The target was a nucleoside triphosphate pyrophosphatase from Alphaproteobacteria, and the binder a 120-residue nanobody (VHH).

Target sequence, possibly a single domain: MSFLDKQKKELVLSSSSKNRKLILEKTGVPFEVFTPDICEFPLEKEDPIHMTKRLSFEKGLLAKKKFKKKFIISADTAVFSRKKIINKTRDIAQATLNLKILSGRRHKVYTGITFFTNSGKYYQYVCKSIVKFKLLDDKDIENYINTNEWKDCAGSYSIQGFAESFVELLSGSYSNVVGLPMHKIYNLLKSNKLI

Starting nanobody: EVQLVESGGGVVQPGGSLRLSCAASGFTISTDAMYWYRQAAGIERELIARIFSTGSIGYVDSVKGRFTISRDNSENTMYLQMNSLRAEDTGLYYCAKIVRDEDGAPYLIWGQGTLVTVSS

A model of the two together, with the target as the first chain:
Amino acid sequence: MSFLDKQKKELVLSSSSKNRKLILEKTGVPFEVFTPDICEFPLEKEDPIHMTKRLSFEKGLLAKKKFKKKFIISADTAVFSRKKIINKTRDIAQATLNLKILSGRRHKVYTGITFFTNSGKYYQYVCKSIVKFKLLDDKDIENYINTNEWKDCAGSYSIQGFAESFVELLSGSYSNVVGLPMHKIYNLLKSNKLI
Amino acid sequence: EVQLVESGGGVVQPGGSLRLSCAASGFTISTDAMYWYRQAAGIERELIARIFSTGSIGYVDSVKGRFTISRDNSENTMYLQMNSLRAEDTGLYYCAKIVRDEDGAPYLIWGQGTLVTVSS
Repeated sequence: MSFLDKQKKELVLSSSSKNRKLILEKTGVPFEVFTPDICEFPLEKEDPIHMTKRLSFEKGLLAKKKFKKKFIISADTAVFSRKKIINKTRDIAQATLNLKILSGRRHKVYTGITFFTNSGKYYQYVCKSIVKFKLLDDKDIENYINTNEWKDCAGSYSIQGFAESFVELLSGSYSNVVGLPMHKIYNLLKSNKLI
Repeated sequence: EVQLVESGGGVVQPGGSLRLSCAASGFTISTDAMYWYRQAAGIERELIARIFSTGSIGYVDSVKGRFTISRDNSENTMYLQMNSLRAEDTGLYYCAKIVRDEDGAPYLIWGQGTLVTVSS
């Protein structure tokens, strides 16, 4: 029993996201966290699939420089609506604008995953979910803004908190919307005998 | 056409007061959320105060207790009363509002700004 708890950490999560850490912890696989420091803005007219693949790769590559013989998971999440990426923000008016863009409409959530094997080969995947918000009135938005849950979240909402009250429809992976699609992560871990 | 026109800026000593006005046209001010921003030289605009359509008011910590937002629906004007002014409050002050285009897509619009200078 107790000596199984001393298993070596062969896995690194390259992410600053508390939510991704919590998701990966559910697997029971021991891992280290590396916090990458990169510019997370979209390139000019960059689509969300390209952005999530590019940024997840950049995060993973930074971790690879430090952890040369470990498995590395990195991810990036983009919310897409009305032909634009809805960037995270700490500005109340921008967050209010973002919620008004999402209100009463379907939006797409893309998470790009980059996985480095312990030999340095890498693979990339992009998962898509569709989320529909109910129509939000001003009181709904005011109440949510006052929670502060929206700060630094793609699309200015966290589905794990009060904003689940806005969700009329979710198609695809819930954990993909949170930031790390569990079904893909499990398959990667199993295929590499980490579970 | 929706327009916002700021006025009431000027030069004032530290500890002084100014009252800014944001005259609105093309919409009824009582039905929409509105915002005050400021921009110091070389810095991005920052939100400092807001009033929601419900009348709910919020401020950032750096101005809380010193600035007061209000609106006069009969004059279709929003105000920012600024008391206990500090050198750090120097900048261009803008009002802002979210509007919708012909496809219903929301975006922010701005006034031209009014300059506040706090100097001894």

The site on the target centered on a hydrophobic helical patch of Ile92, Ala93, Leu97 and Ile101. Around it lay the basic Arg82, Lys84, Lys100 and Arg105 and the acidic Asp91, Asp138 and Glu142. Numbering is sequential along each chain and follows no antibody scheme.

All structures and binding effects were computed, not measured. Each mutant was built on the template, the best nanobody up to that point.

## Mutant 1: Thr54Ser + Pro106Trp

Thr54 in CDR2 hydrogen-bonded to target Glu142, and Pro106 in CDR3 lay against target Arg82, Leu97, Lys100 and Ile101. Modified through these substitutions, the binder held about steady in predicted affinity, and the template was kept.

Ser54 preserved the hydrogen bond. Trp106 bonded to the backbone of target Lys100 but left Arg82, and binder Ala105 and Leu108 lost packing contacts, so gains and losses may have cancelled.

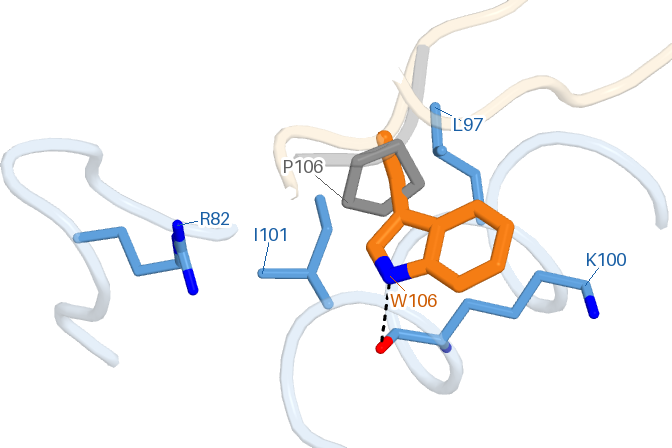
Pro106Trp beside target Arg82, Leu97, Lys100 and Ile101, with the old side chain gray, the new one orange and target residues blue. The close-ups each come from a single predicted structure, whose polar contacts are dashed; only those that persist from model to model count as bonds in the text.

## Mutant 2: Tyr35Thr + Arg50Tyr

Tyr35 in CDR1 rested on target Ala93, while Arg50 in CDR2 grazed target Ile92 and Asn146. Placed in the template, the pair seemed highly unfavorable to predicted binding and was dropped.

No reliable bound arrangement emerged. Threonine may have been too short to cover Ala93, though either substitution could have been responsible.

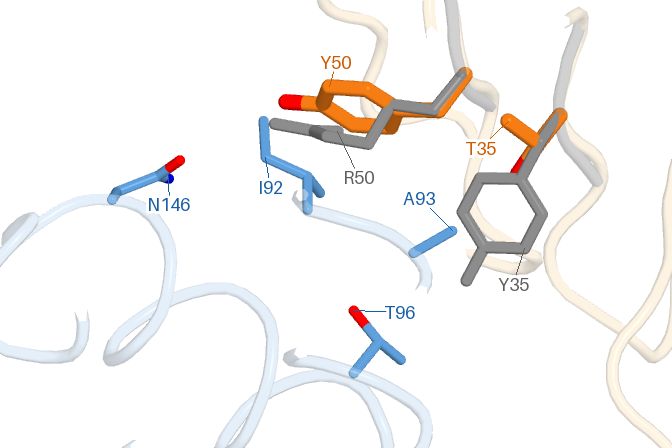
Arg50Tyr and Tyr35Thr, overlaid on the template's pose, near target Ile92, Ala93 and Asn146.

## Mutant 3: Asp103Ser + Pro106Trp

In CDR3, Asp103 brushed target Arg82, and Pro106 met target Arg82, Leu97, Lys100 and Ile101. The predicted binding call was an improvement, and this mutant became the template.

Trp106 covered the last three of those residues and bonded to the Lys100 backbone, presumably through its indole NH. Binder Arg100 no longer sat near the like charge of target Lys100, and Ser103 stayed peripheral. Mutant 1 had shown the same tryptophan contacts without a gain, so the accompanying substitutions probably mattered in ways the contacts did not explain.

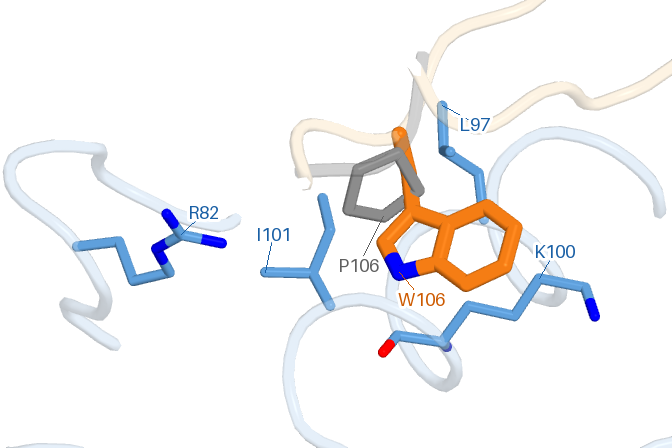
Pro106Trp among target Arg82, Leu97, Lys100 and Ile101.

## Mutant 4: Arg50Asn + Trp106Gln

Binder Arg50 now hydrogen-bonded to target Asn146, and Trp106 covered target Leu97, Lys100 and Ile101. As for this pair, the binder ended up with far weaker predicted binding, and the template stood.

The mutant could not be placed with confidence. Glutamine can donate a hydrogen bond, but probably could not replace the indole's broad nonpolar face; losing arginine may also have hurt.

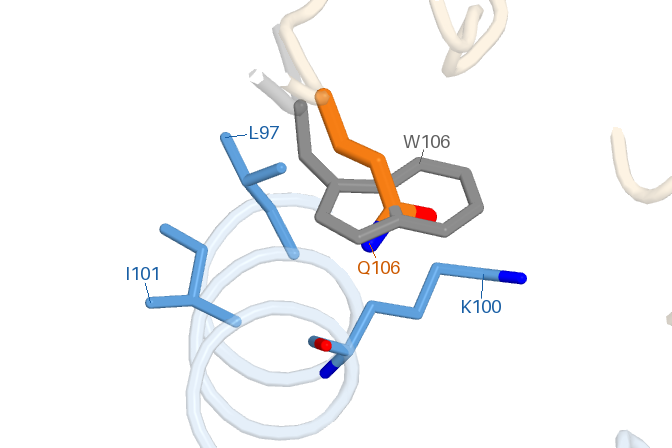
Trp106Gln near target Leu97, Lys100 and Ile101.

## Mutant 5: Tyr35Phe + Ser53Thr + Ile98Tyr

Tyr35 touched target Ala93, and Ser53 in CDR2 met target Asp138 and hydrogen-bonded to Glu142. Ile98 in CDR3 nestled against target Thr96, Leu97 and Lys100. With the substitutions introduced, predicted affinity fell sharply, and none was kept.

The binding geometry was uncertain. Tyrosine at 98, the largest change in shape, may have crowded the helix.

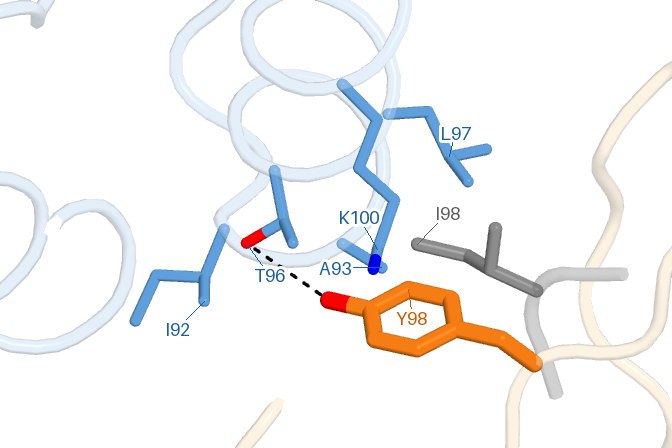
Ile98Tyr beside target Thr96, Leu97 and Lys100.

## Mutant 6: Arg50Leu + Phe52Leu + Ser56Arg

In CDR2, Arg50 bonded to target Asn146, Ser56 skimmed that residue, and Phe52 spanned target Ile92, Glu142 and Ile145. The combination was predicted to strongly disfavor complex formation and was discarded.

No dependable complex was obtained. Leucine plausibly bridged less surface than the ring at 52, and its side chain could form no hydrogen bond at 50.

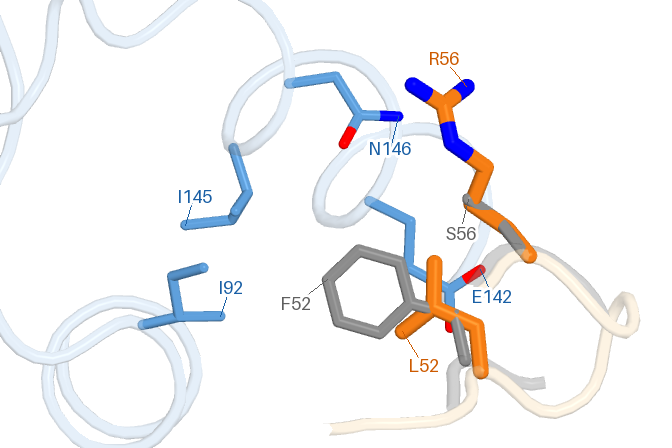
Phe52Leu and Ser56Arg, overlaid on the template's pose, near target Ile92, Glu142, Ile145 and Asn146.

## Mutant 7: Thr54Asn + Trp106Tyr

Thr54 touched target Lys139 and bonded to Glu142, while Trp106 held the helix around target Lys100. Through these substitutions, the binder's predicted affinity dropped steeply, and the template remained.

The pose was unresolved. Tyrosine's smaller ring and differently placed donor may have matched the helix poorly, but Asn54 could share the blame.

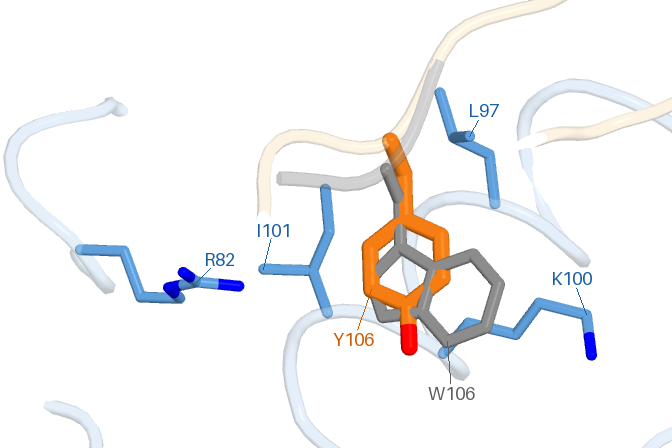
Trp106Tyr with target Arg82, Leu97, Lys100 and Ile101.

## Mutant 8: Tyr35Ile + Gly104Ala

Tyr35 sat on target Ala93, and Gly104 in CDR3 only just reached target Arg82. In the template, these substitutions appeared very unfavorable to modelled binding and were left behind.

No trustworthy placement resulted. Branched isoleucine may have fitted worse than a flat ring, or alanine may have restricted the loop's backbone.

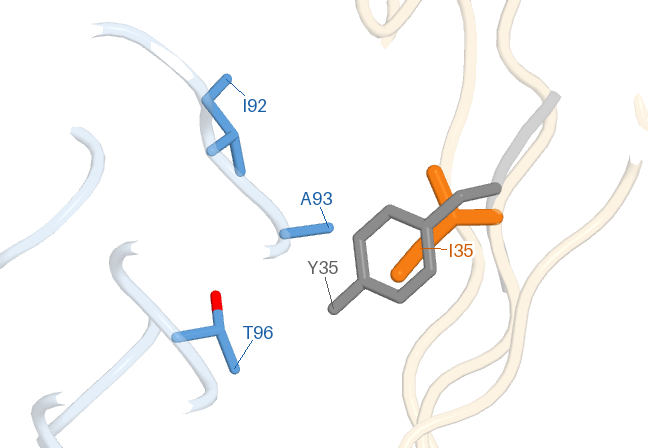
Tyr35Ile near target Ile92, Ala93 and Thr96.

## Mutant 9: Tyr35Gln + Arg50Asn

Tyr35 covered target Ala93, and Arg50 bonded to target Asn146. The computed call was much weaker binding, so the template was retained.

Gln35 still reached Ala93, but Asn50 lost the hydrogen bond and merely grazed target Ile92. Binder Asp32 gained a salt bridge to target Lys100 while nearing the like-charged Asp138, which binder Thr54 now touched. These contacts apparently could not offset losing the ring and the arginine.

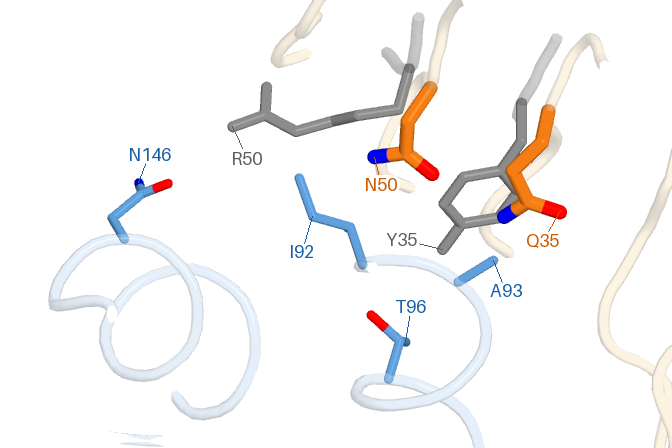
Tyr35Gln and Arg50Asn beside target Ile92, Ala93 and Asn146.

## Mutant 10: Ser53Lys + Ile98Thr + Gly104Gln

Ser53 engaged target Asp138 and Glu142, Ile98 lay on target Thr96, Leu97 and Lys100, and Gly104 brushed target Arg82. This mutant ended up binding far worse in the prediction and was set aside.

Its orientation was uncertain. Any attraction between lysine and the acidic patch was perhaps outweighed by crowding, reduced hydrophobic packing at 98 or a stiffer loop.

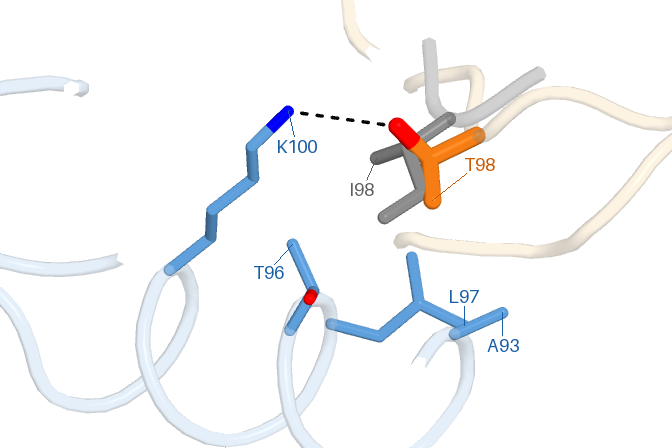
Ile98Thr near target Ala93, Thr96, Leu97 and Lys100.

## Mutant 11: Gly104Trp + Leu108Glu

In CDR3, Gly104 skirted target Arg82, and Leu108 leaned on target Ala93. With both substitutions in place, expected affinity fell heavily, and neither was carried forward.

No convincing pose was found. Glutamate may have brought charge onto the hydrophobic patch, while tryptophan may have distorted the loop.

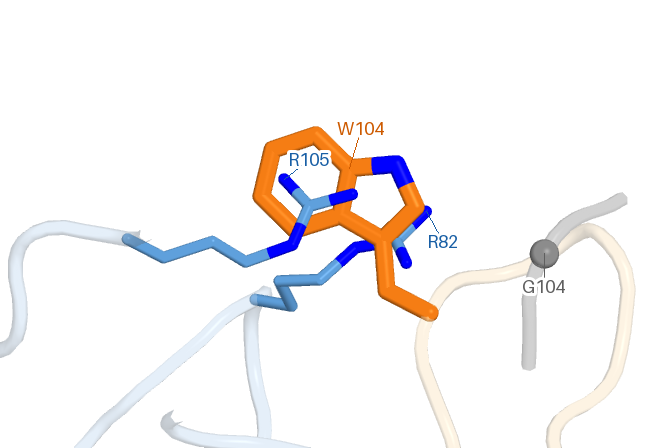
Gly104Trp, overlaid on the template's pose, near target Arg82 and Arg105.

## Mutant 12: Arg100Val + Ala105Trp

In CDR3, Arg100 lay near the like charges of target Arg82 and Arg105, and Ala105 had no lasting contact. The pair was expected to greatly disfavor complex formation and was rejected.

The complex was poorly defined. Removing an apparent repulsion did not suffice, perhaps because Arg100 supported the loop or tryptophan was too bulky.

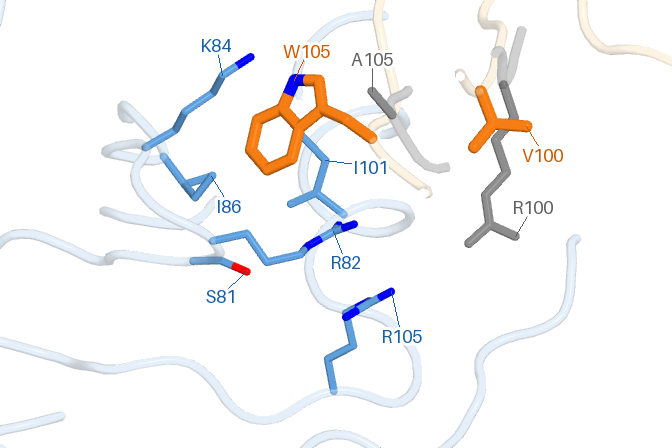
Ala105Trp and Arg100Val among target Arg82, Lys84, Ile101 and Arg105.

## Mutant 13: Thr54Ser + Glu102Ser

Thr54 contacted target Lys139 and bonded to Glu142, whereas Glu102 in CDR3 had no stable target partner. Through this change the binder's predicted affinity rose, making it the new template.

Ser54 retained a bond to Glu142, Ser102 stayed free, and binder Leu108 regained target Leu97. Since Thr54Ser had brought no net gain in mutant 1, a CDR3 adjustment from Ser102 was plausible but unproven.

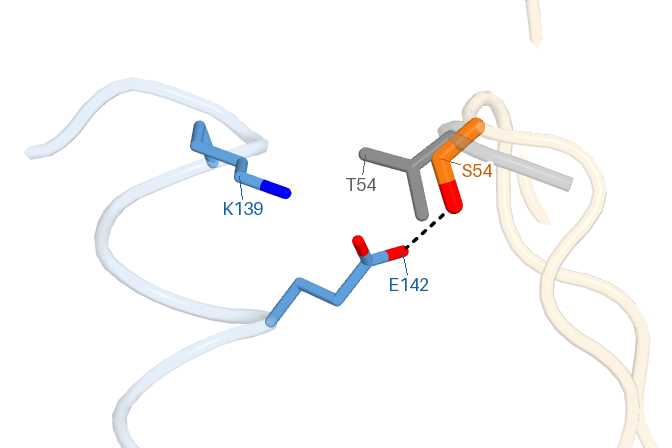
Thr54Ser beside target Lys139 and Glu142.

## Mutant 14: Phe52Tyr + Ser54Asn

Phe52 bridged target Ile92, Glu142 and Ile145, and Ser54 bonded to Glu142. These substitutions seemed strongly unfavorable to predicted binding, and the template was unchanged.

Asn54 kept the bond and binder Ser56 added another to Glu142, but Tyr52 lost target Ile92 and Ile145. Its hydroxyl probably suited that nonpolar surface poorly.

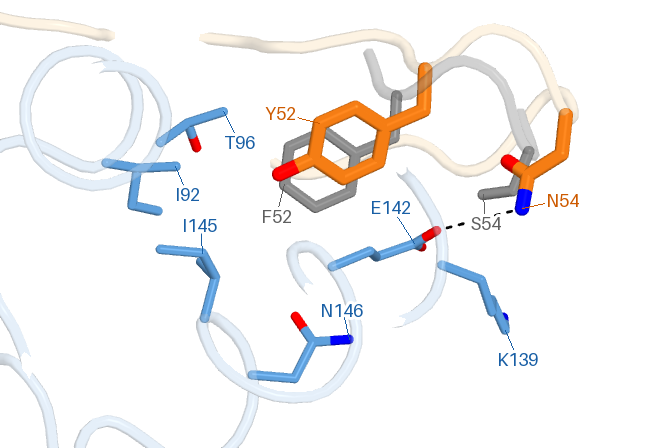
Phe52Tyr and Ser54Asn near target Ile92, Glu142 and Ile145.

## Mutant 15: Thr28Ser + Asp32Asn + Ala105Asp

Thr28 and Asp32 in CDR1 made no persistent target contact, and Ala105 lightly touched target Arg82. The computed call was improved binding, and all three substitutions entered the template.

Asp105 formed a salt bridge with Arg82, while Ser28 and Asn32 remained unengaged. Charge pairing at this basic edge was the likeliest explanation, although it was not tested alone.

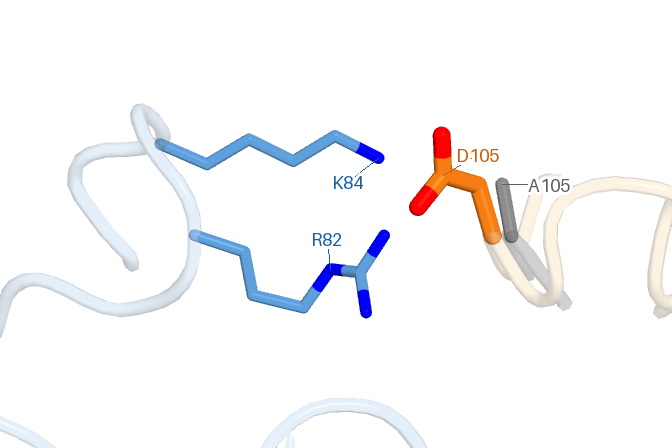
Ala105Asp beside target Arg82 and Lys84.

## Mutant 16: Phe52His + Trp106Val

Phe52 rested on target Ile92, Glu142 and Ile145, and Trp106 on target Leu97, Lys100 and Ile101. As for these substitutions, predicted binding ended up far worse, and both were dropped.

The binder could not be reliably positioned. Polar histidine and small valine probably weakened both hydrophobic contacts, and valine's side chain could not bond to the target backbone.

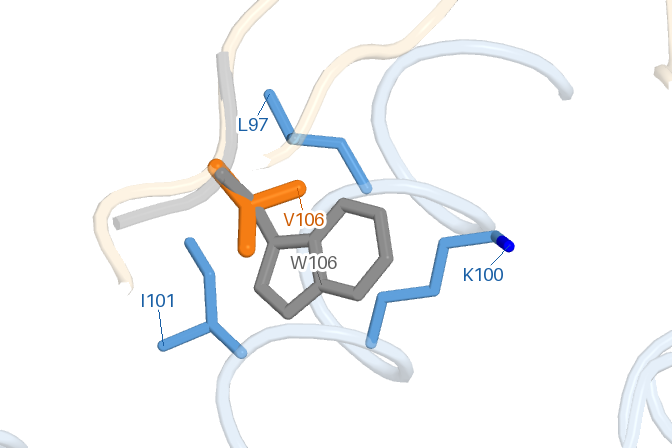
Trp106Val near target Leu97, Lys100 and Ile101.

## Mutant 17: Ser53His + Trp106Gln + Leu108Phe

Ser53 bonded to target Asp138, Trp106 lay over the helix around target Lys100, and Leu108 touched target Leu97. With this set introduced, computed affinity fell far below that of the template, which was kept.

No clear binding mode emerged. As in mutant 4, losing the indole was a plausible cause, with added bulk at 53 and 108 also suspect.

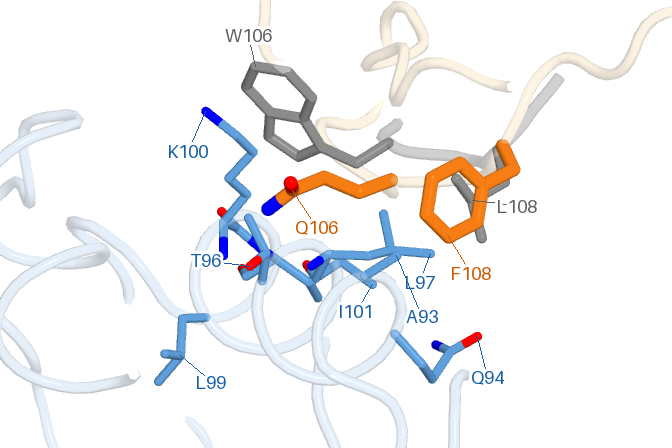
Trp106Gln and Leu108Phe, overlaid on the template's pose, near target Ala93, Leu97, Lys100 and Ile101.

## Mutant 18: Asp105Ala + Trp106Pro

Both substitutions restored starting residues. Asp105 had paired with target Arg82, and Trp106 had bonded to the backbone of target Lys100. The reversal was predicted to disfavor complex formation and was not adopted.

Pro106 still covered target Leu97, Lys100 and Ile101, while binder Ala105 and the Gly104 backbone engaged target Arg82. The decline probably reflected the lost salt bridge and indole hydrogen bond, along with binder Arg100 moving from target Arg105 toward Arg82 and Lys100.

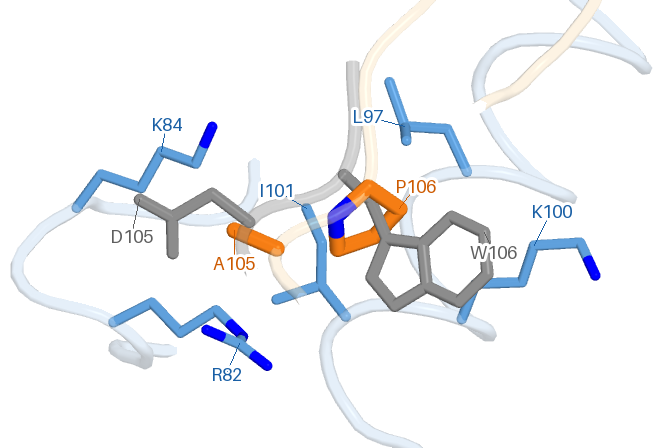
Trp106Pro and Asp105Ala with target Arg82, Lys84, Leu97, Lys100 and Ile101.

## The final design and the target's preferences

Mutant 15 was the best overall, with far better predicted binding than the start and a confidently modelled interface. It carried Thr28Ser + Asp32Asn + Thr54Ser + Glu102Ser + Asp103Ser + Ala105Asp + Pro106Trp.

Final nanobody: EVQLVESGGGVVQPGGSLRLSCAASGFSISTNAMYWYRQAAGIERELIARIFSSGSIGYVDSVKGRFTISRDNSENTMYLQMNSLRAEDTGLYYCAKIVRDSSGDWYLIWGQGTLVTVSS

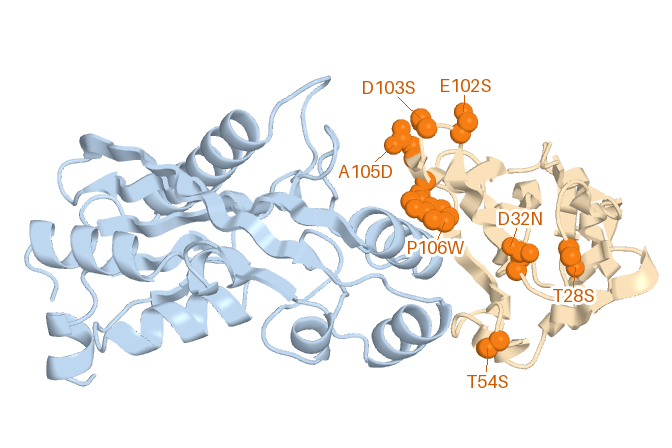
The final complex, with the target pale blue, the binder pale orange and side chains that differ from the start as orange spheres.

The predictions favored hydrophobic coverage of the target's helical patch. Binder Ile98, Trp106 and Leu108 gathered around target Leu97, with the indole also bonding to the Lys100 backbone. Binder Tyr35 covered target Ala93, and Phe52 bridged target Ile92 and Ile145. The untouched framework contributed Leu47 against target Ile92 and Tyr37 bonded to target Asp91.

At the edges, they favored small hydroxyl side chains at binder 53 and 54, facing target Asp138 and Glu142, and an acid at binder 105, facing target Arg82.

They disfavored mutants that replaced binder Tyr35, Arg50, Phe52, Ile98, Trp106 or Leu108, enlarged Ser53 or Gly104, or put asparagine at 54. Because substitutions always came in groups, these positional preferences remained inferences. The main thing to avoid appeared to be trading well-fitted nonpolar side chains for smaller or more polar ones.